# Shaping a minibinder against YtcD

The target is the bacterial putative HTH-type transcriptional regulator YtcD.

Target sequence: MTQQERSMFNCPVEATLSLIGGKYKPIILWHLIKEPLHYMELQRLIPGATPKMLSQQLRGLETSGMISREVIPEKPPRTIYSLTEFGTSIIPVLDVMCTWGTDYLNGLNVKTPCQKQERG

Starting binder: SEYEERQKKLLVAYAEGYYRAVEMIVENFKKKGYGEAEKYLKKAKKREKKVKEMAKANKSNEEIKAEIKALVKVLVKLLKLQKKKVKAEQ

All structures and outcomes here are computed predictions, and none comes from a laboratory measurement.

## The binder's C-terminal end

Problem: What happens with proline in place of Lys83 in helix 3 and alanine in place of Gln90 at the tail?

Solution: Predicted binding is reduced, and the variant cannot be placed reliably. Lys83 and Gln90 had hydrogen-bonded to target Ser82 and Arg78, respectively. Proline may also disrupt the helix, but the two effects cannot be separated.

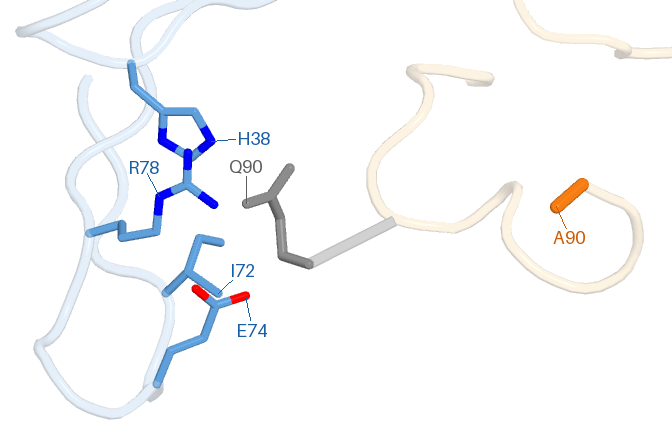
Alanine (orange) in place of Gln90 (gray), overlaid on the earlier pose near target Glu74 and Arg78 (blue). These views use one predicted model apiece and draw its polar contacts as dashes; the description keeps to bonds found in a majority of the models.

Problem: How does the binder fare with lysine in place of Glu27 in helix 1 and arginine in place of Gln90?

Solution: Predicted binding is unchanged. Position 27 makes no lasting contact either way. Arg90 forms a salt bridge with target Glu74 but sits near the positive Arg78, so attraction and repulsion may cancel.

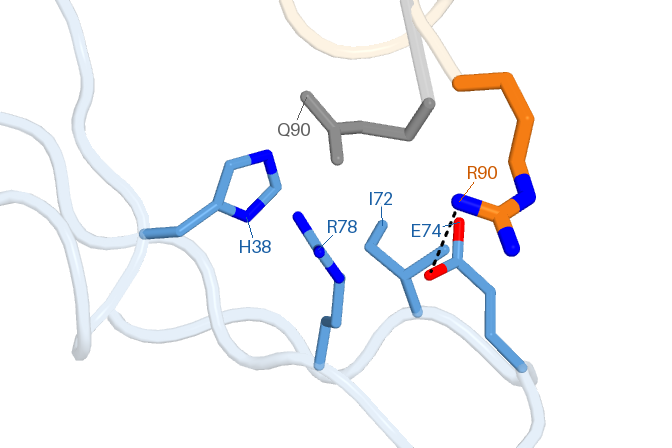
Arginine in place of Gln90, with target Glu74 and Arg78.

Problem: What follows from methionine in place of Lys83?

Solution: The modelled interface holds about level. A hydrogen bond to target Ser82 gives way to packing against Pro36, while binder Tyr18 gains contact with target Ser89. The exchange appears even, and the starting design remains the current lead.

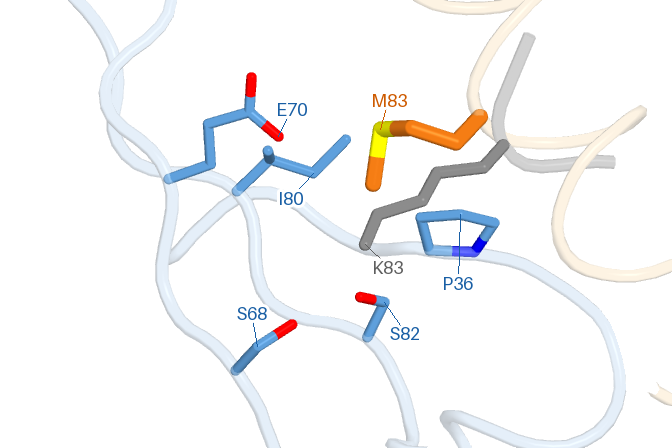
Methionine in place of Lys83, with target Pro36, Glu70 and Ser82.

## The target's Glu35–His38 loop and its surroundings

Problem: What is the effect of glutamate in place of Lys9 in helix 1 and leucine in place of Gln82 in helix 3?

Solution: This variant is expected to be a weaker binder, with no dependable placement. Lys9 had no stable contact, whereas Gln82 hydrogen-bonded to the backbone of target Lys34. Leucine's side chain cannot do so, a plausible but unisolated cause.

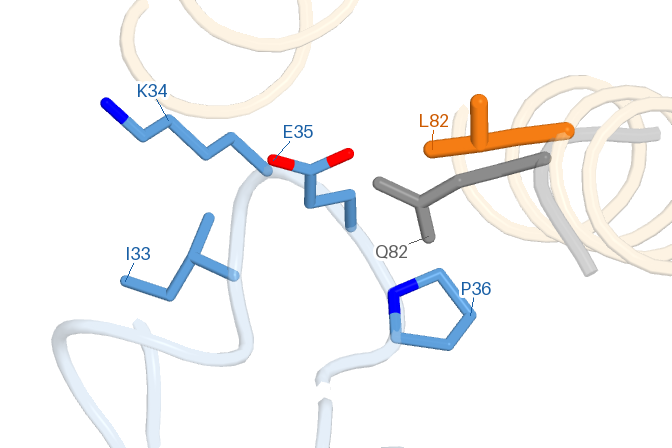
Leucine in place of Gln82, with target Lys34, Glu35 and Pro36.

Problem: What about histidine in place of Tyr18 in helix 1 and leucine in place of Val86 in helix 3?

Solution: The pair is predicted to diminish binding, and the binder's position becomes uncertain. Tyr18 had rested on target Pro92 and Val86 on Pro36. Either mutation could disturb that packing.

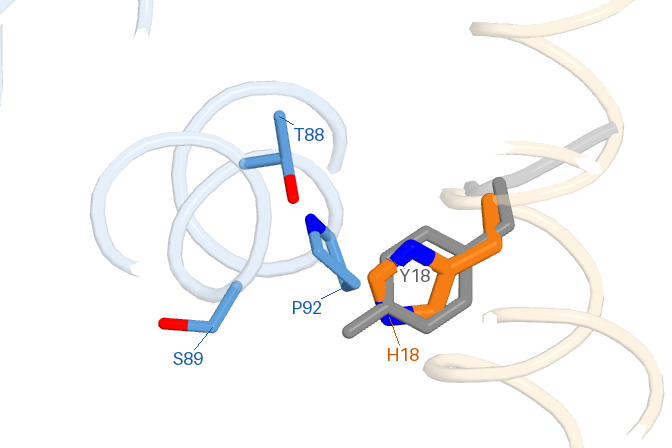
Histidine in place of Tyr18, with target Ser89 and Pro92.

Problem: What does tyrosine in place of Asn28 in helix 1 do?

Solution: Predicted affinity is much lower, and no trustworthy arrangement emerges. Asn28 had hydrogen-bonded to target Glu35, and a bulky ring may not fit where the small amide did.

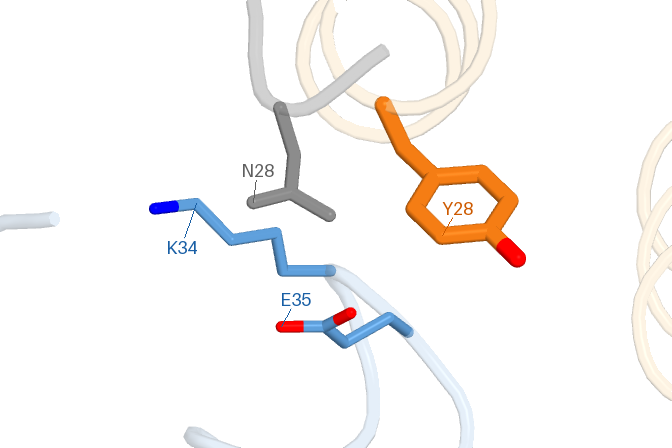
Tyrosine in place of Asn28, with target Lys34 and Glu35.

Problem: How does histidine in place of Gln90 compare?

Solution: Predicted binding is essentially unchanged. The hydrogen bond to target Arg78 is replaced by bonds to His38 and Glu74, with packing against His38 and Ile72. The tail seems to accept different polar partners without benefit.

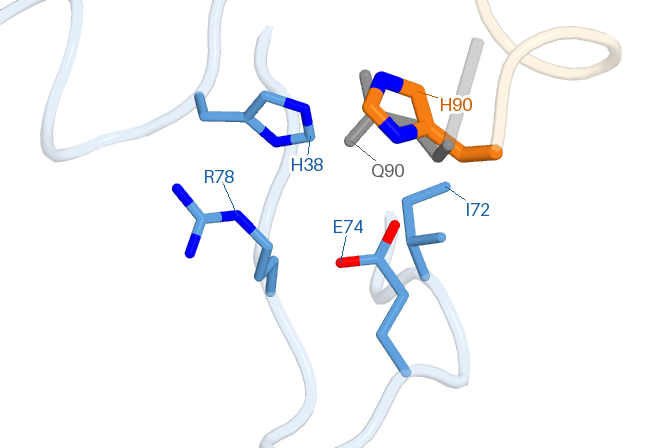
Histidine in place of Gln90, with target His38, Ile72 and Glu74.

Problem: What comes of arginine in place of Asn28?

Solution: The modelled interface deteriorates, leaving the placement unclear. Arginine could in principle pair with target Glu35, Asn28's partner, but its length or the neighboring positive Lys34 may interfere.

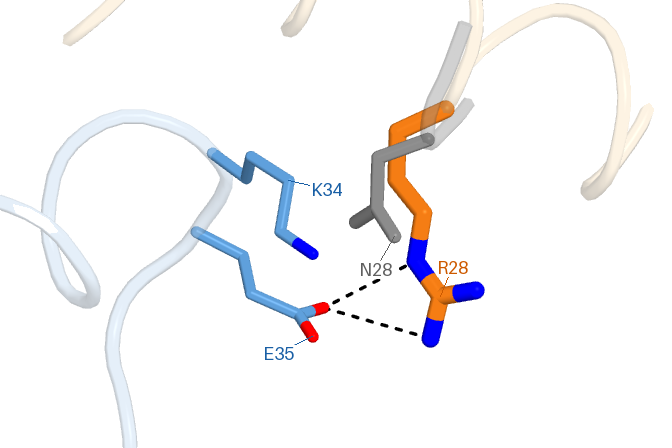
Arginine in place of Asn28, with target Lys34 and Glu35.

Problem: What happens with tyrosine in place of Met24 in helix 1 and phenylalanine in place of Val86?

Solution: Predicted affinity stays about the same. Position 24 moves from target Ile33 and Lys34 to Trp30, while Phe86 keeps Pro36 and adds His38 and Ile80. Both rings find room, though one mutation might mask the other's effect.

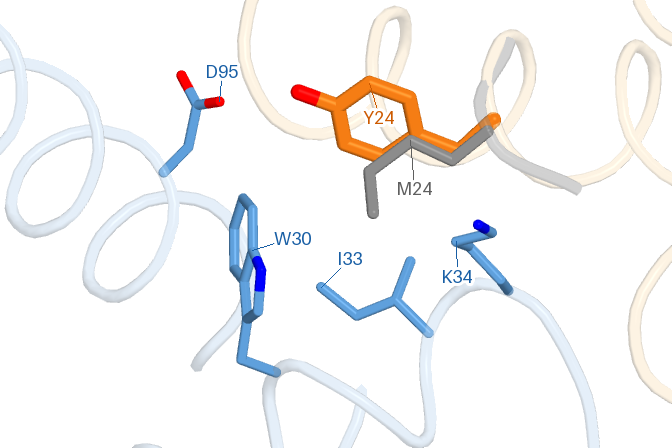
Tyrosine in place of Met24, with target Trp30, Ile33 and Lys34.

## Helix 1 and the end of helix 3

Problem: What follows from isoleucine in place of Tyr14 and aspartate in place of Glu27, both in helix 1?

Solution: Predicted binding is unchanged. Ile14 lies against target Pro92 as tyrosine did, and position 27 still has no regular partner. That contact apparently needs no aromatic ring.

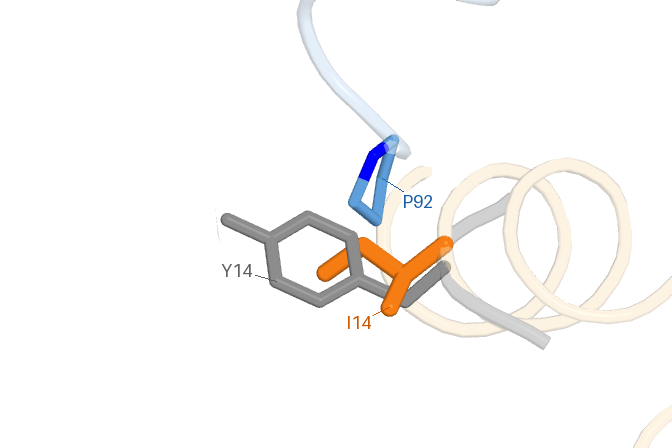
Isoleucine in place of Tyr14, with target Pro92.

Problem: What does tyrosine in place of Val86 do?

Solution: This mutation is predicted to boost binding, and the variant becomes the current lead. Tyr86 keeps target Pro36, reaches Ile80 and hydrogen-bonds to Glu41, although binder Ile25 and Asn28 lose their contacts with target Lys34 and Glu35. The hydroxyl may be what phenylalanine lacked, but that variant also carried another mutation.

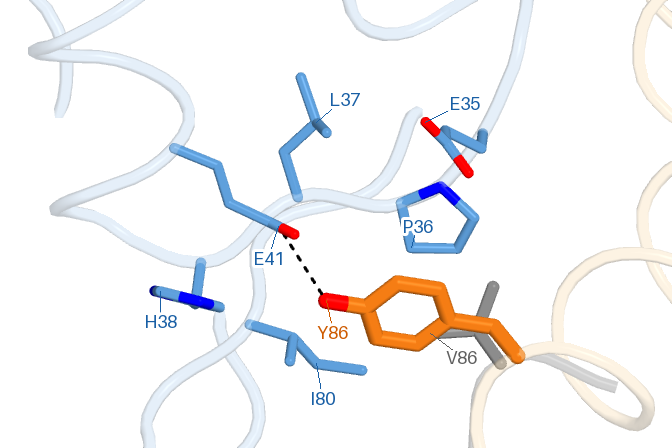
Tyrosine in place of Val86, with target Pro36, Glu41 and Ile80.

Problem: How does threonine in place of Ala21 in helix 1 fare?

Solution: The variant is expected to be a much weaker binder and finds no convincing fit. Ala21 had nestled against target Ile91. A larger, branched, polar side chain probably suits that close hydrophobic contact poorly.

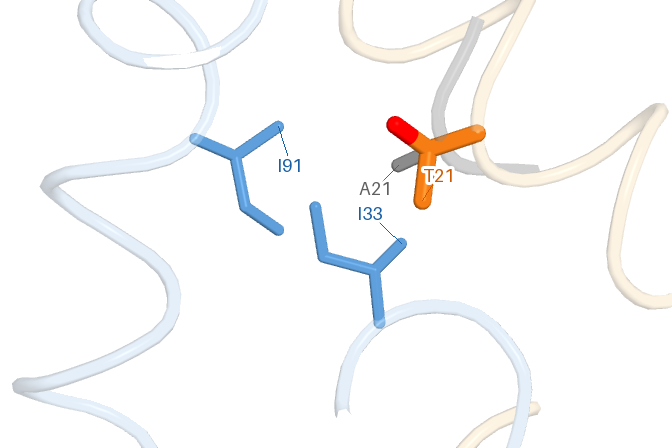
Threonine in place of Ala21, with target Ile33 and Ile91.

Problem: What is the effect of serine in place of Gly17 in helix 1 and asparagine in place of Gln82?

Solution: The modelled interface improves, and both mutations join the current lead. Gly17 only grazed the target, whereas Ser17 lies against Pro92 and Asp95 and hydrogen-bonds to the latter. The shorter Asn82 keeps the bond to target Lys34's backbone but gives up Ile33 and Pro36. Binder Tyr86 gains a bond to target His38's backbone, amid other small rearrangements. Neither mutation can be credited alone.

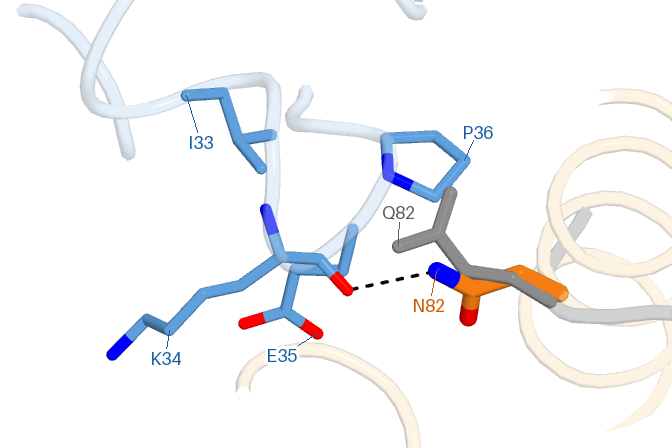
Asparagine in place of Gln82, with target Ile33, Lys34, Glu35 and Pro36.

Problem: What about glutamate in place of Arg20 in helix 1 and asparagine in place of Tyr86?

Solution: Predicted binding is sharply reduced. Arg20's salt bridge to target Asp95 becomes a meeting of negative charges, and Asn86 retains only Pro36, losing His38, Glu41 and Ile80. The binder shifts, and its Lys83 and Lys87 shed contacts too. Both mutations plausibly contribute.

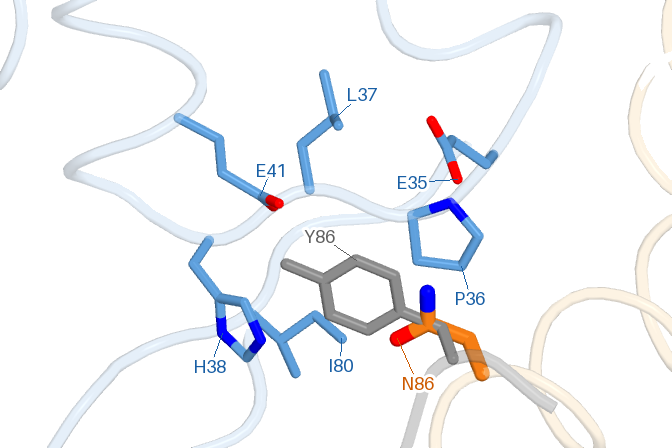
Asparagine in place of Tyr86, with target Pro36, His38, Glu41 and Ile80.

## Across the two binding helices

Problem: What comes of alanine in place of Tyr14 and methionine in place of Leu79 in helix 3?

Solution: Predicted affinity is higher, making this variant the current lead. Ala14 still touches target Pro92. Leu79 had only brushed target Ile33 and Thr88, while Met79 settles against Leu83 and Thr88. Its flexible chain may fill the space better, though the alanine could also contribute.

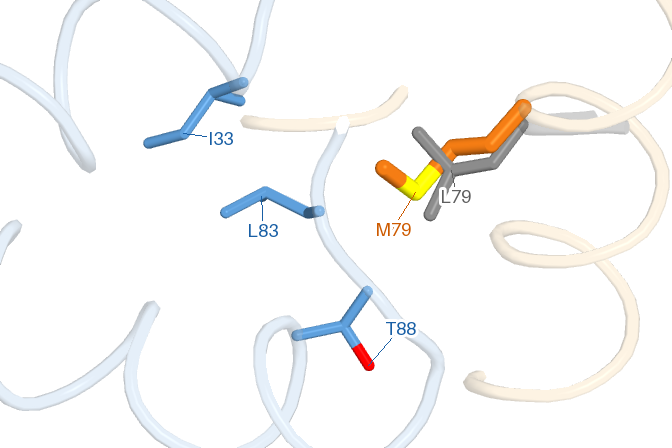
Methionine in place of Leu79, with target Ile33, Leu83 and Thr88.

Problem: How does the binder fare with lysine in place of Arg20 and glutamate in place of Tyr86?

Solution: The modelled interface deteriorates markedly. Lys20 preserves the salt bridge to target Asp95, which points suspicion at Glu86. It keeps Pro36 but loses tyrosine's other contacts and brings negative charge near target Glu35, from which binder Asn82 also separates.

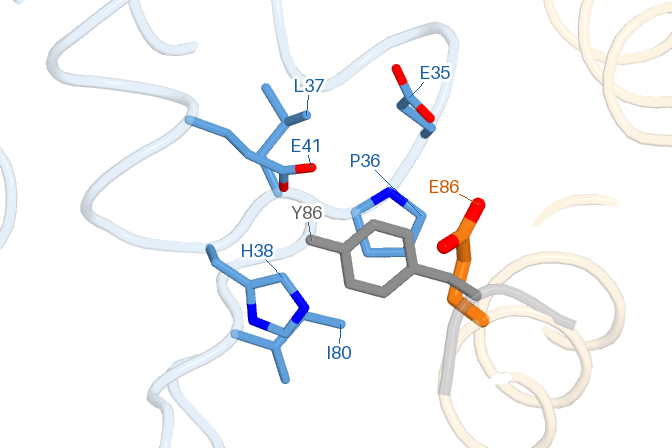
Glutamate in place of Tyr86, with target Glu35, Pro36, Glu41 and Ile80.

Problem: What happens with aspartate in place of Asn28 and isoleucine in place of Met79?

Solution: The pair is predicted to diminish binding greatly. In the current lead, Asn28 again hydrogen-bonds to target Glu35, but Asp28 sets a like charge there. Ile79 scarcely reaches target Leu83 and Thr88, and binder Asn82 loses contact with Glu35. Repulsion and looser packing may both matter.

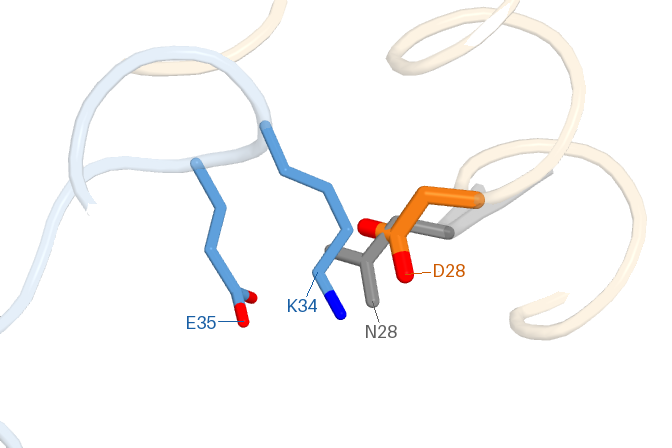
Aspartate in place of Asn28, with target Lys34 and Glu35.

Problem: What follows from valine in place of Ser17 and isoleucine in place of Lys87 in helix 3?

Solution: Predicted affinity is far lower, with no reliable placement. These hydrophobic side chains can reproduce neither Ser17's hydrogen bond to target Asp95 nor Lys87's salt bridge to Glu70. Which loss matters more is unresolved.

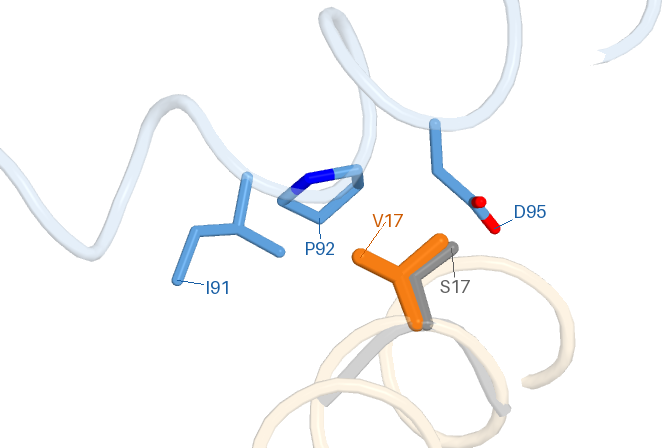
Valine in place of Ser17, overlaid on the earlier pose near target Ile91, Pro92 and Asp95.

## What the target wants

The best design carries Ala14, Ser17, Met79, Asn82 and Tyr86. Its interface is confidently modelled, and it is expected to be a much stronger binder than the start.

Final binder: SEYEERQKKLLVAAAESYYRAVEMIVENFKKKGYGEAEKYLKKAKKREKKVKEMAKANKSNEEIKAEIKALVKVLVKLMKLNKKKYKAEQ

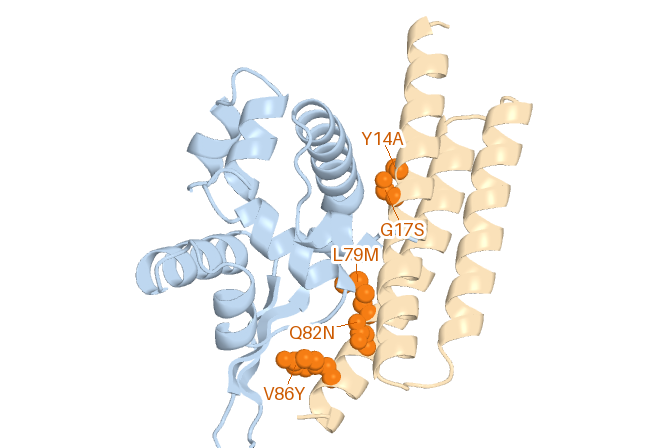
The final complex, with the target pale blue, the binder pale orange and the changed side chains as orange spheres.

On helix 1, the predictions favor a small alanine at 21 against target Ile91 and a compact, neutral asparagine at 28 beside Glu35. Serine at 17 and a positive residue at 20 complement target Asp95, while Tyr18 covers Pro92.

On helix 3, they favor tyrosine at 86, which packs against target Pro36 and Ile80 and hydrogen-bonds to His38 and Glu41. Methionine at 79 against Leu83 and Thr88, an amide at 82 for Lys34's backbone, and lysine at 87 for Glu70 also appear suitable, though these were changed only in pairs. Positions 14, 27 and 90 seem more tolerant.

The predictions argue against added bulk at 21 or 28. Less directly, they discourage negative charge near target Glu35 or Asp95, proline within helix 3, and hydrophobic replacements for the polar residues at 17, 82 and 87.